The binder covered a patch of an Xre family DNA-binding transcriptional regulator from Pseudonocardiaceae: the face of a short helix rich in basic residues, and the following loop with its tryptophan.

Target sequence: MQIEWRLRKVMASRDIWSATELRELLMQRVGFEISLQSVSDLVKKQPVQVKMATLQALCTTLQCTPNELFGIDTPRDVSLVEPDDAKSRDET

Starting binder, a 66-residue minibinder: QSLYRQAALFDSPEERVRFFKERGATREDLEEVERKWEQERDSPDEEGRRFLEELMRNMERALEES

Structure prediction before any mutation:
Amino acid sequence: MQIEWRLRKVMASRDIWSATELRELLMQRVGFEISLQSVSDLVKKQPVQVKMATLQALCTTLQCTPNELFGIDTPRDVSLVEPDDAKSRDET
Amino acid sequence: QSLYRQAALFDSPEERVRFFKERGATREDLEEVERKWEQERDSPDEEGRRFLEELMRNMERALEES
């Protein structure tokens, strides 16, 4: 099951269509310095990890929330939290 | 906000065509995305250019089917 990285879609909704433009806006709006290659990788690839500082800079620049940058690709009614409480099962 | 920008958030061409039909997209809306595509035609970001082209095709289809 995979989280969708929605950066390009959010960029497009703000009328931003290239990594070059995003890099310029990151500097202009936030003062966030990042190489073009690093921005290009964020835009073109599913990242393995994203630093919180980078995530904040993206959200501020694009005027979005973190929730808009991530897509949900799982059934919404699947619960992974409660069934394996061993104490509850032993007592029942 | 321009219709093509709003449509960019959908995951599939079918969703975008439906969105354009439901919102009553016009030729003026198509001309707007065409102008943006012309502005970006020399961009080195081929994926961004292709996405704009796809949005244009989705809107053209919606206009033809309306």

All structures and outcomes here were predicted by computer, and none was measured. Each variant was compared with its parent, the best design up to that point.

## Variant 1: E40F

Binder E40, in helix 3, lay against target W17 and near the like charge of E21. With E40F, predicted binding suffered. The phenylalanine packed on both residues, so the contacts did not explain why removing a repulsion failed to help.

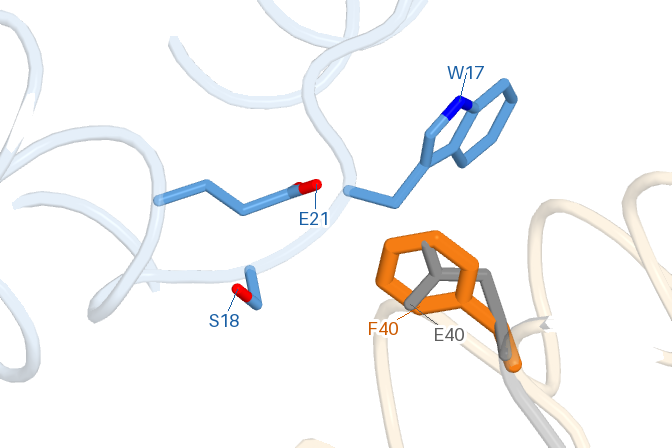
E40F near target W17, S18 and E21, with the old binder laid onto the new pose (old side chain gray, new orange, target residues blue). These views use one predicted model apiece and draw its polar contacts as dashes; some don't hold up in repeat predictions, and the text doesn't count them.

## Variant 2: E32L

Binder E32, also in helix 3, had no lasting contact with the target. E32L made the modelled binder stickier and was carried forward. Leucine made no steady contact either, and binder Q1 lost its hydrogen bond to the backbone of target S13. The benefit may have been internal, since leucine favors helices.

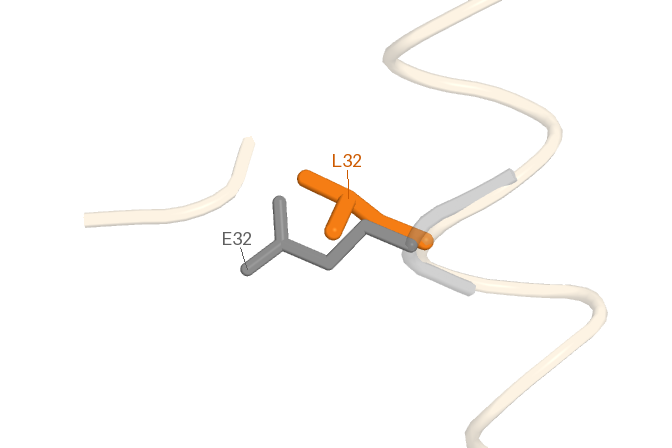
E32L, with no target residue close enough to draw.

## Variant 3: D45G

Binder loop residue D45 formed a salt bridge with target R8, rested on S18 and hydrogen-bonded to the A19 backbone. The prediction for D45G was a large impairment. No reliable pose emerged, probably because glycine removed an anchoring side chain and loosened the loop.

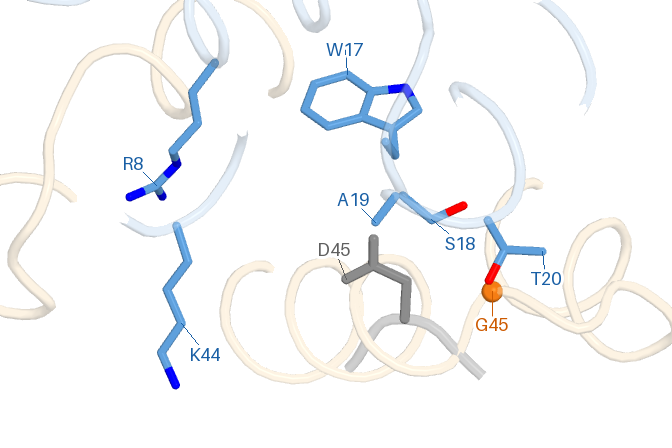
D45G with target R8, W17, S18, A19, T20 and K44.

## Variant 4: R5Y

Binder R5, in helix 1, lay across target S13 and D15 and hydrogen-bonded to the S13 backbone. For R5Y, expected binding was far weaker than the parent's. The binder could not be placed with confidence; a rigid ring may fit poorly where a flexible chain had lain.

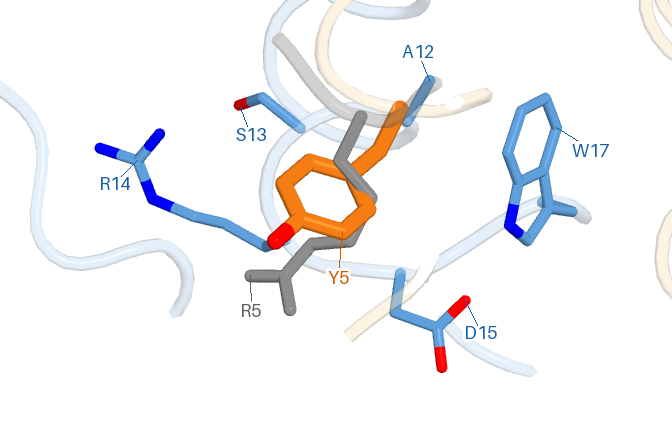
R5Y beside target A12, S13, R14, D15 and W17.

## Variant 5: E47D

Binder E47, in helix 4, paired with the charge of target R8 and leaned on K44. Predicted binding was essentially unaffected by E47D, and the parent stayed. The shorter aspartate only grazed both residues, while binder Q1 regained its bond to target S13. A negative charge near this basic pair may have been enough.

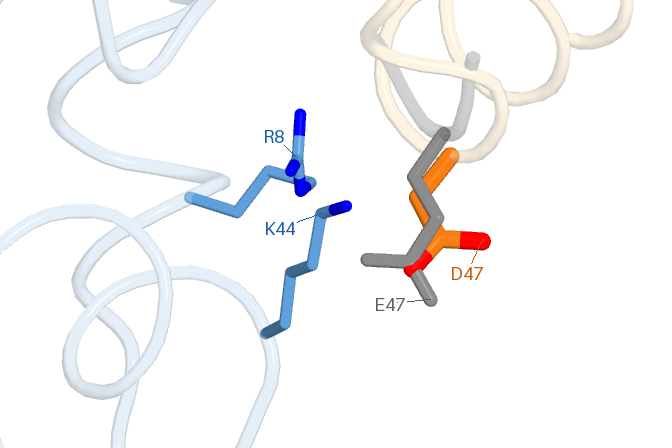
E47D with target R8 and K44.

## Variant 6: D45Y

D45Y put an aromatic ring in place of the binder aspartate that engaged target R8, S18 and A19. It left the modelled binder far less sticky, without a dependable pose. Like glycine, tyrosine lacks the compact carboxylate that this site appeared to need.

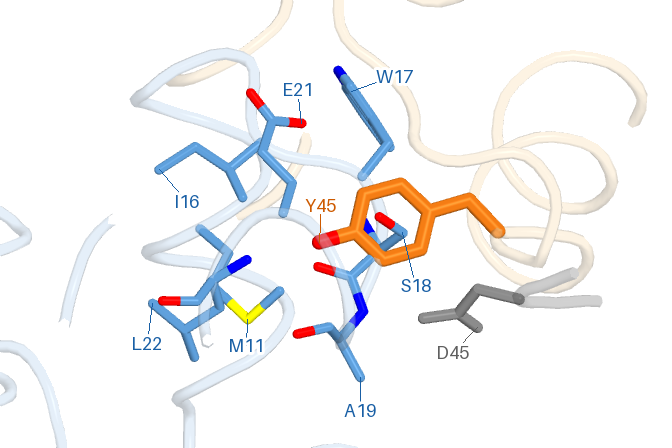
D45Y laid onto the earlier pose, among target M11, I16, W17, S18, A19, E21 and L22.

## Variant 7: E47S

E47S replaced the binder glutamate touching target R8 and K44 with a small neutral residue. The computed result was a large impairment. Serine still hydrogen-bonded to R8, so, given that aspartate was tolerated, the lost charge was the likely cause.

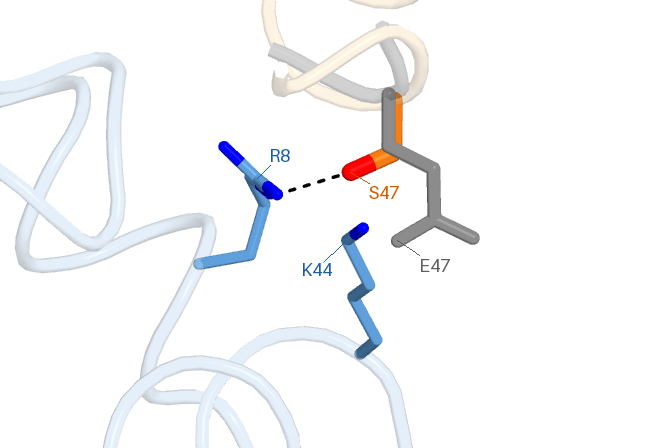
E47S with target R8 and K44.

## Variant 8: S43L

Binder S43, at the end of helix 3, only brushed target S18. For S43L, expected binding fell far below the parent's. No convincing pose was found, perhaps because this spot needed a small or polar residue.

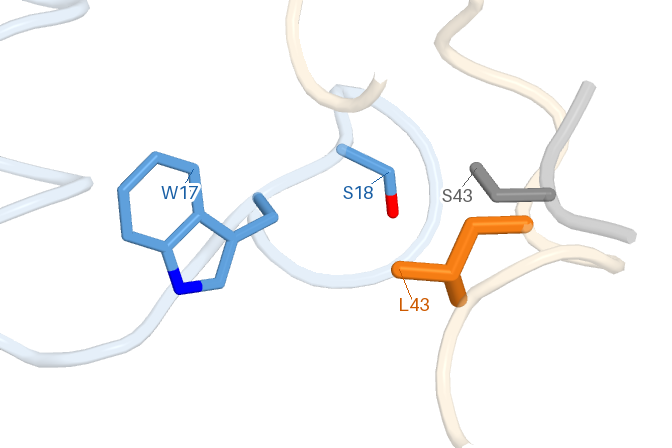
S43L laid onto the earlier pose, near target W17 and S18.

## Variant 9: A8W and P44S

Binder A8, in helix 1, sat against target A12, while loop residue P44 had no steady contact. With A8W and P44S together, predicted binding suffered badly and the pose became uncertain. Tryptophan could have crowded the close alanine pairing, but neither swap was tested alone.

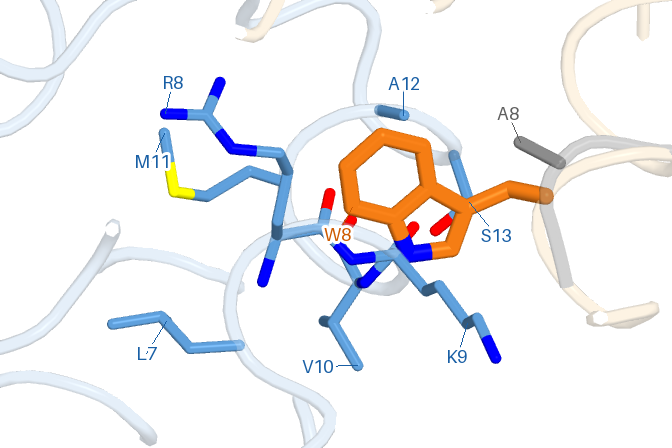
A8W laid onto the earlier pose, against target L7 through S13.

## Variant 10: L55F

Binder L55, in helix 4, packed against target W17. L55F made the binder much less sticky in the model, with no trustworthy placement. The larger, flatter side chain may have disturbed packing around the tryptophan or within the binder.

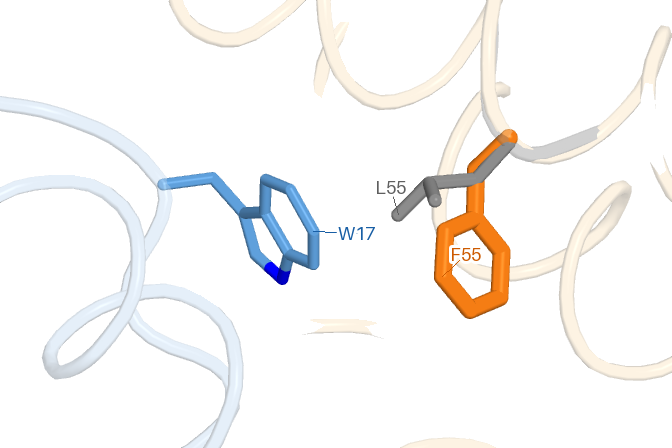
L55F laid onto the earlier pose, beside target W17.

## Variant 11: F10M

Binder loop residue F10 made glancing contact with target K9. F10M was a predicted impairment. Methionine touched K9 just as lightly; elsewhere, binder L9 met target V10, and binder R16 came near the like charge of K9. That repulsion might have contributed, but the contacts gave no clear answer.

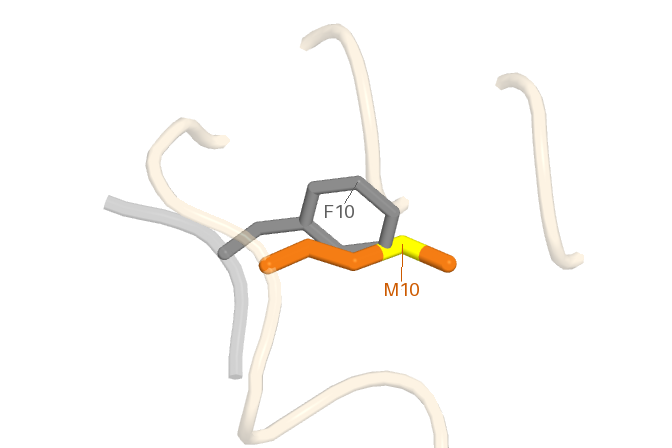
F10M, with no target residue near enough to show.

## Variant 12: K36E and S43N

Binder K36, in helix 3, packed on target D15 and W17 and formed a salt bridge with D15; binder S43 skimmed target S18. For K36E with S43N, expected binding was much weaker than the parent's. No firm pose remained. Glutamate facing D15 would be repelled, though the asparagine could also have been responsible.

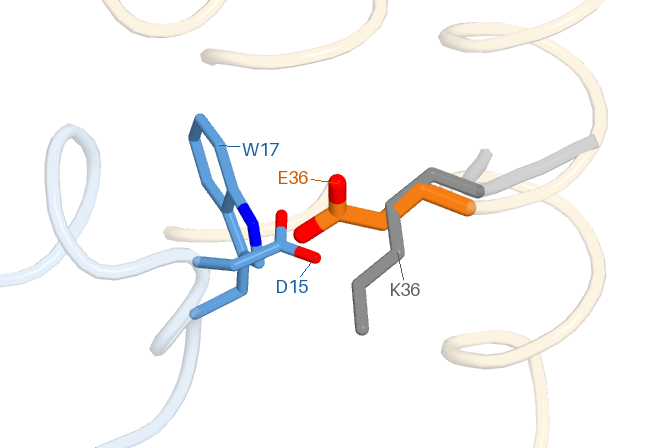
K36E laid onto the earlier pose, near target D15 and W17.

## Variant 13: R5Y and D11E

R5Y, at the binder position touching target S13 and D15, was combined with D11E. Binder D11, in a loop, formed salt bridges with target R6 and K9 and sat near E4. Predicted binding suffered heavily, with no reliable pose. R5Y alone had done the same, so the effect of D11E stayed unknown.

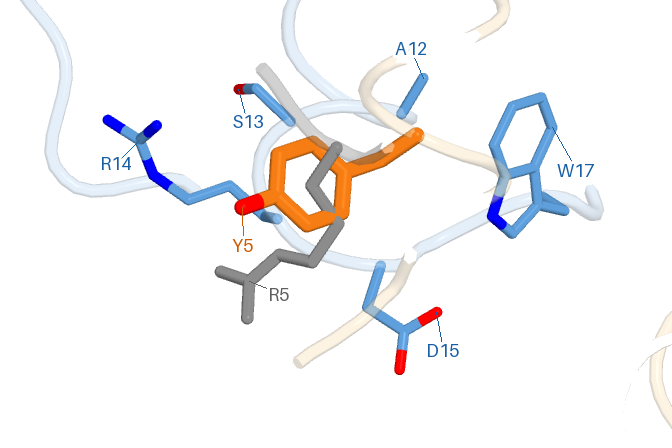
R5Y with target A12, S13, R14, D15 and W17.

## Variant 14: F10Y and G48M

Binder F10 barely reached target K9, and G48, in helix 4, barely reached R8 and W17. F10Y and G48M together made the modelled binder stickier, and both were kept.

Tyrosine remained marginal, whereas methionine packed against target R8, M11, W17 and V43. Binder L9 gained packing on V10 and binder E47 on R8, while binder R16 approached K9. Binder Y4 lost its contacts with D15 and W17, and K36 stopped packing on D15. Filling a largely hydrophobic hollow was a plausible explanation, but the two swaps were never separated.

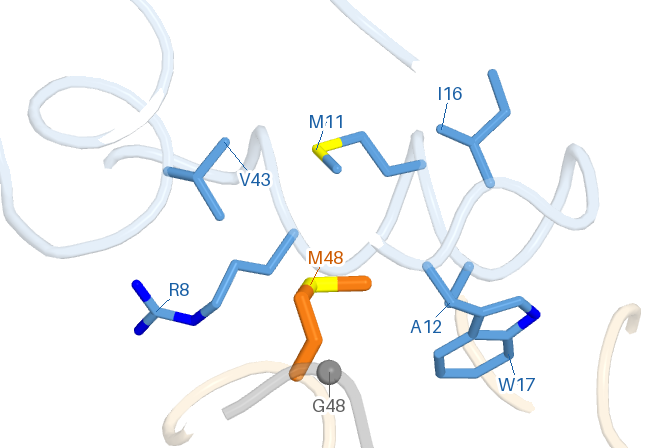
G48M among target R8, M11, A12, I16, W17 and V43.

## Variant 15: F51Y

Binder F51, in helix 4, rested on target K9 and A12. The forecast for F51Y was a large impairment, and the pose was no longer credible. The added hydroxyl may have lacked room or a hydrogen-bonding partner.

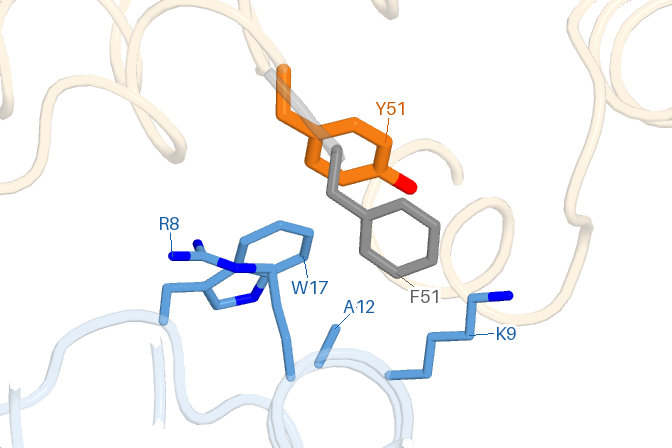
F51Y with target R8, K9, A12 and W17.

## Variant 16: K36I

In this parent, binder K36 only packed on target W17. For K36I, expected binding was on par with the parent's, and the swap was not kept. Isoleucine preserved that packing, and binder Y4 returned to target D15 and W17. A nonpolar contact apparently sufficed here.

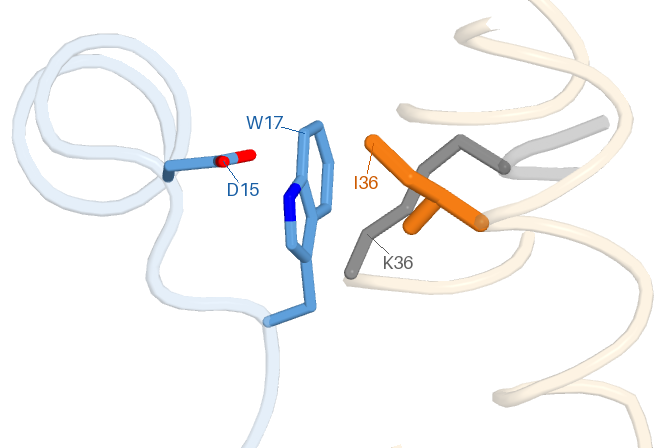
K36I beside target D15 and W17.

## Variant 17: P44M

Binder P44, in the loop before helix 4, had no persistent target contact. With P44M, predicted binding improved, and this variant became the parent. Methionine packed on target W17, and binder D45 gained a backbone-to-backbone hydrogen bond with it. Packing of binder L9 on target K9 and binder E40 on W17 was lost. Replacing proline probably let the loop settle against the tryptophan while adding nonpolar cover.

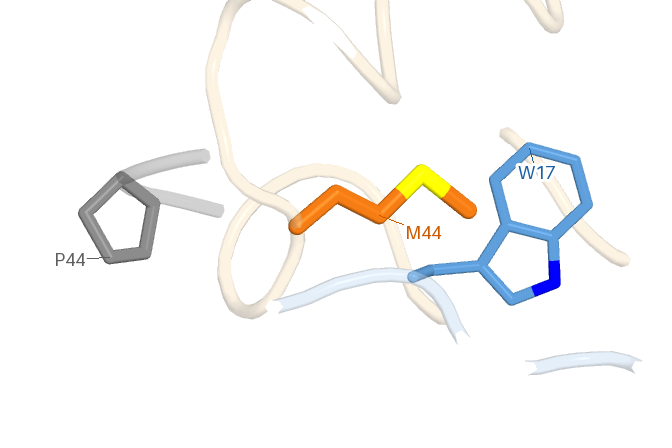
P44M beside target W17, with the old binder laid onto the new pose.

## Variant 18: R5W

Binder R5 still lay on target S13 and D15, bonded to the S13 backbone. R5W left the binder far less sticky in the prediction. Tryptophan lost that bond but packed on S13, D15 and W17 and hydrogen-bonded to D15. Those contacts did not explain the drop, though tyrosine's similar outcome suggested that rings fit poorly here.

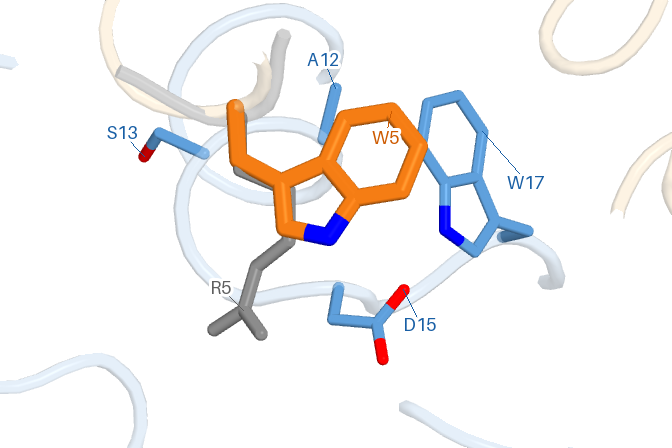
R5W near target A12, S13, D15 and W17, with the old binder laid onto the new pose.

## Variant 19: R5M

R5M gave the same binder position, facing target S13 and D15, an uncharged chain. It was a predicted wash, so arginine stayed. Methionine kept the packing without the hydrogen bond, implying that a slim, flexible shape mattered more than charge or bonding.

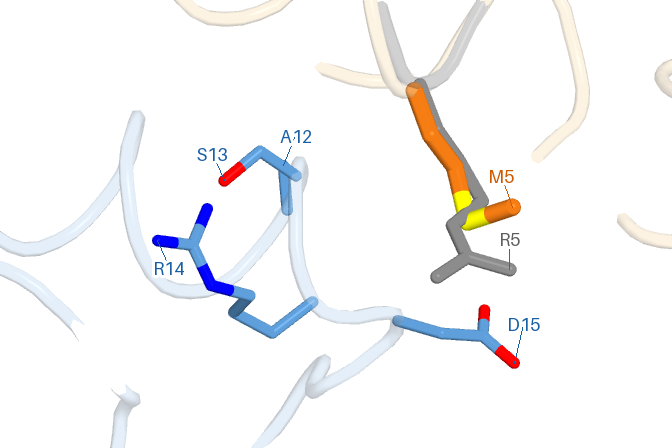
R5M with target A12, S13, R14 and D15.

## The final design

The best design was variant 17, carrying F10Y, E32L, P44M and G48M. Its modelled interface was confident, and its predicted binding was far better than the starting binder's.

Final sequence: QSLYRQAALYDSPEERVRFFKERGATREDLELVERKWEQERDSMDEEMRRFLEELMRNMERALEES

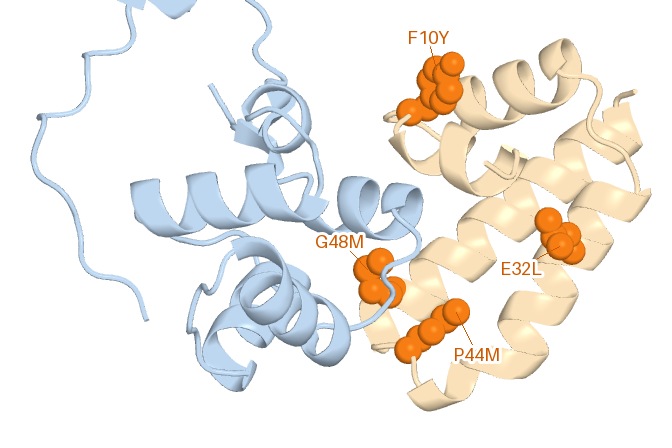
The final complex, with the target pale blue, the binder pale orange and side chains changed from the start as orange spheres.

## What the target wants

The predictions favored nonpolar cover around target W17, supplied by binder M44, M48, L52 and the chain of K36, where isoleucine also served. M48 reached on toward target M11 and V43, while binder A8, L9 and F51 lined the target helix.

They also favored acidic binder residues: aspartate at 45, against target S18 and the loop backbone, and either acid at 47, near K44, although neither retained its R8 salt bridge in the final model. Binder D11 paired with target R6 and K9. Position 5 suited a long, flexible side chain, and leucine was preferred to glutamate at 32, away from the interface.

The swaps to avoid, by these predictions, were aromatics at binder positions 5, 40 and 55, tyrosine at 51, leucine at 43, methionine at 10, and loss of the acid at 45 or 47.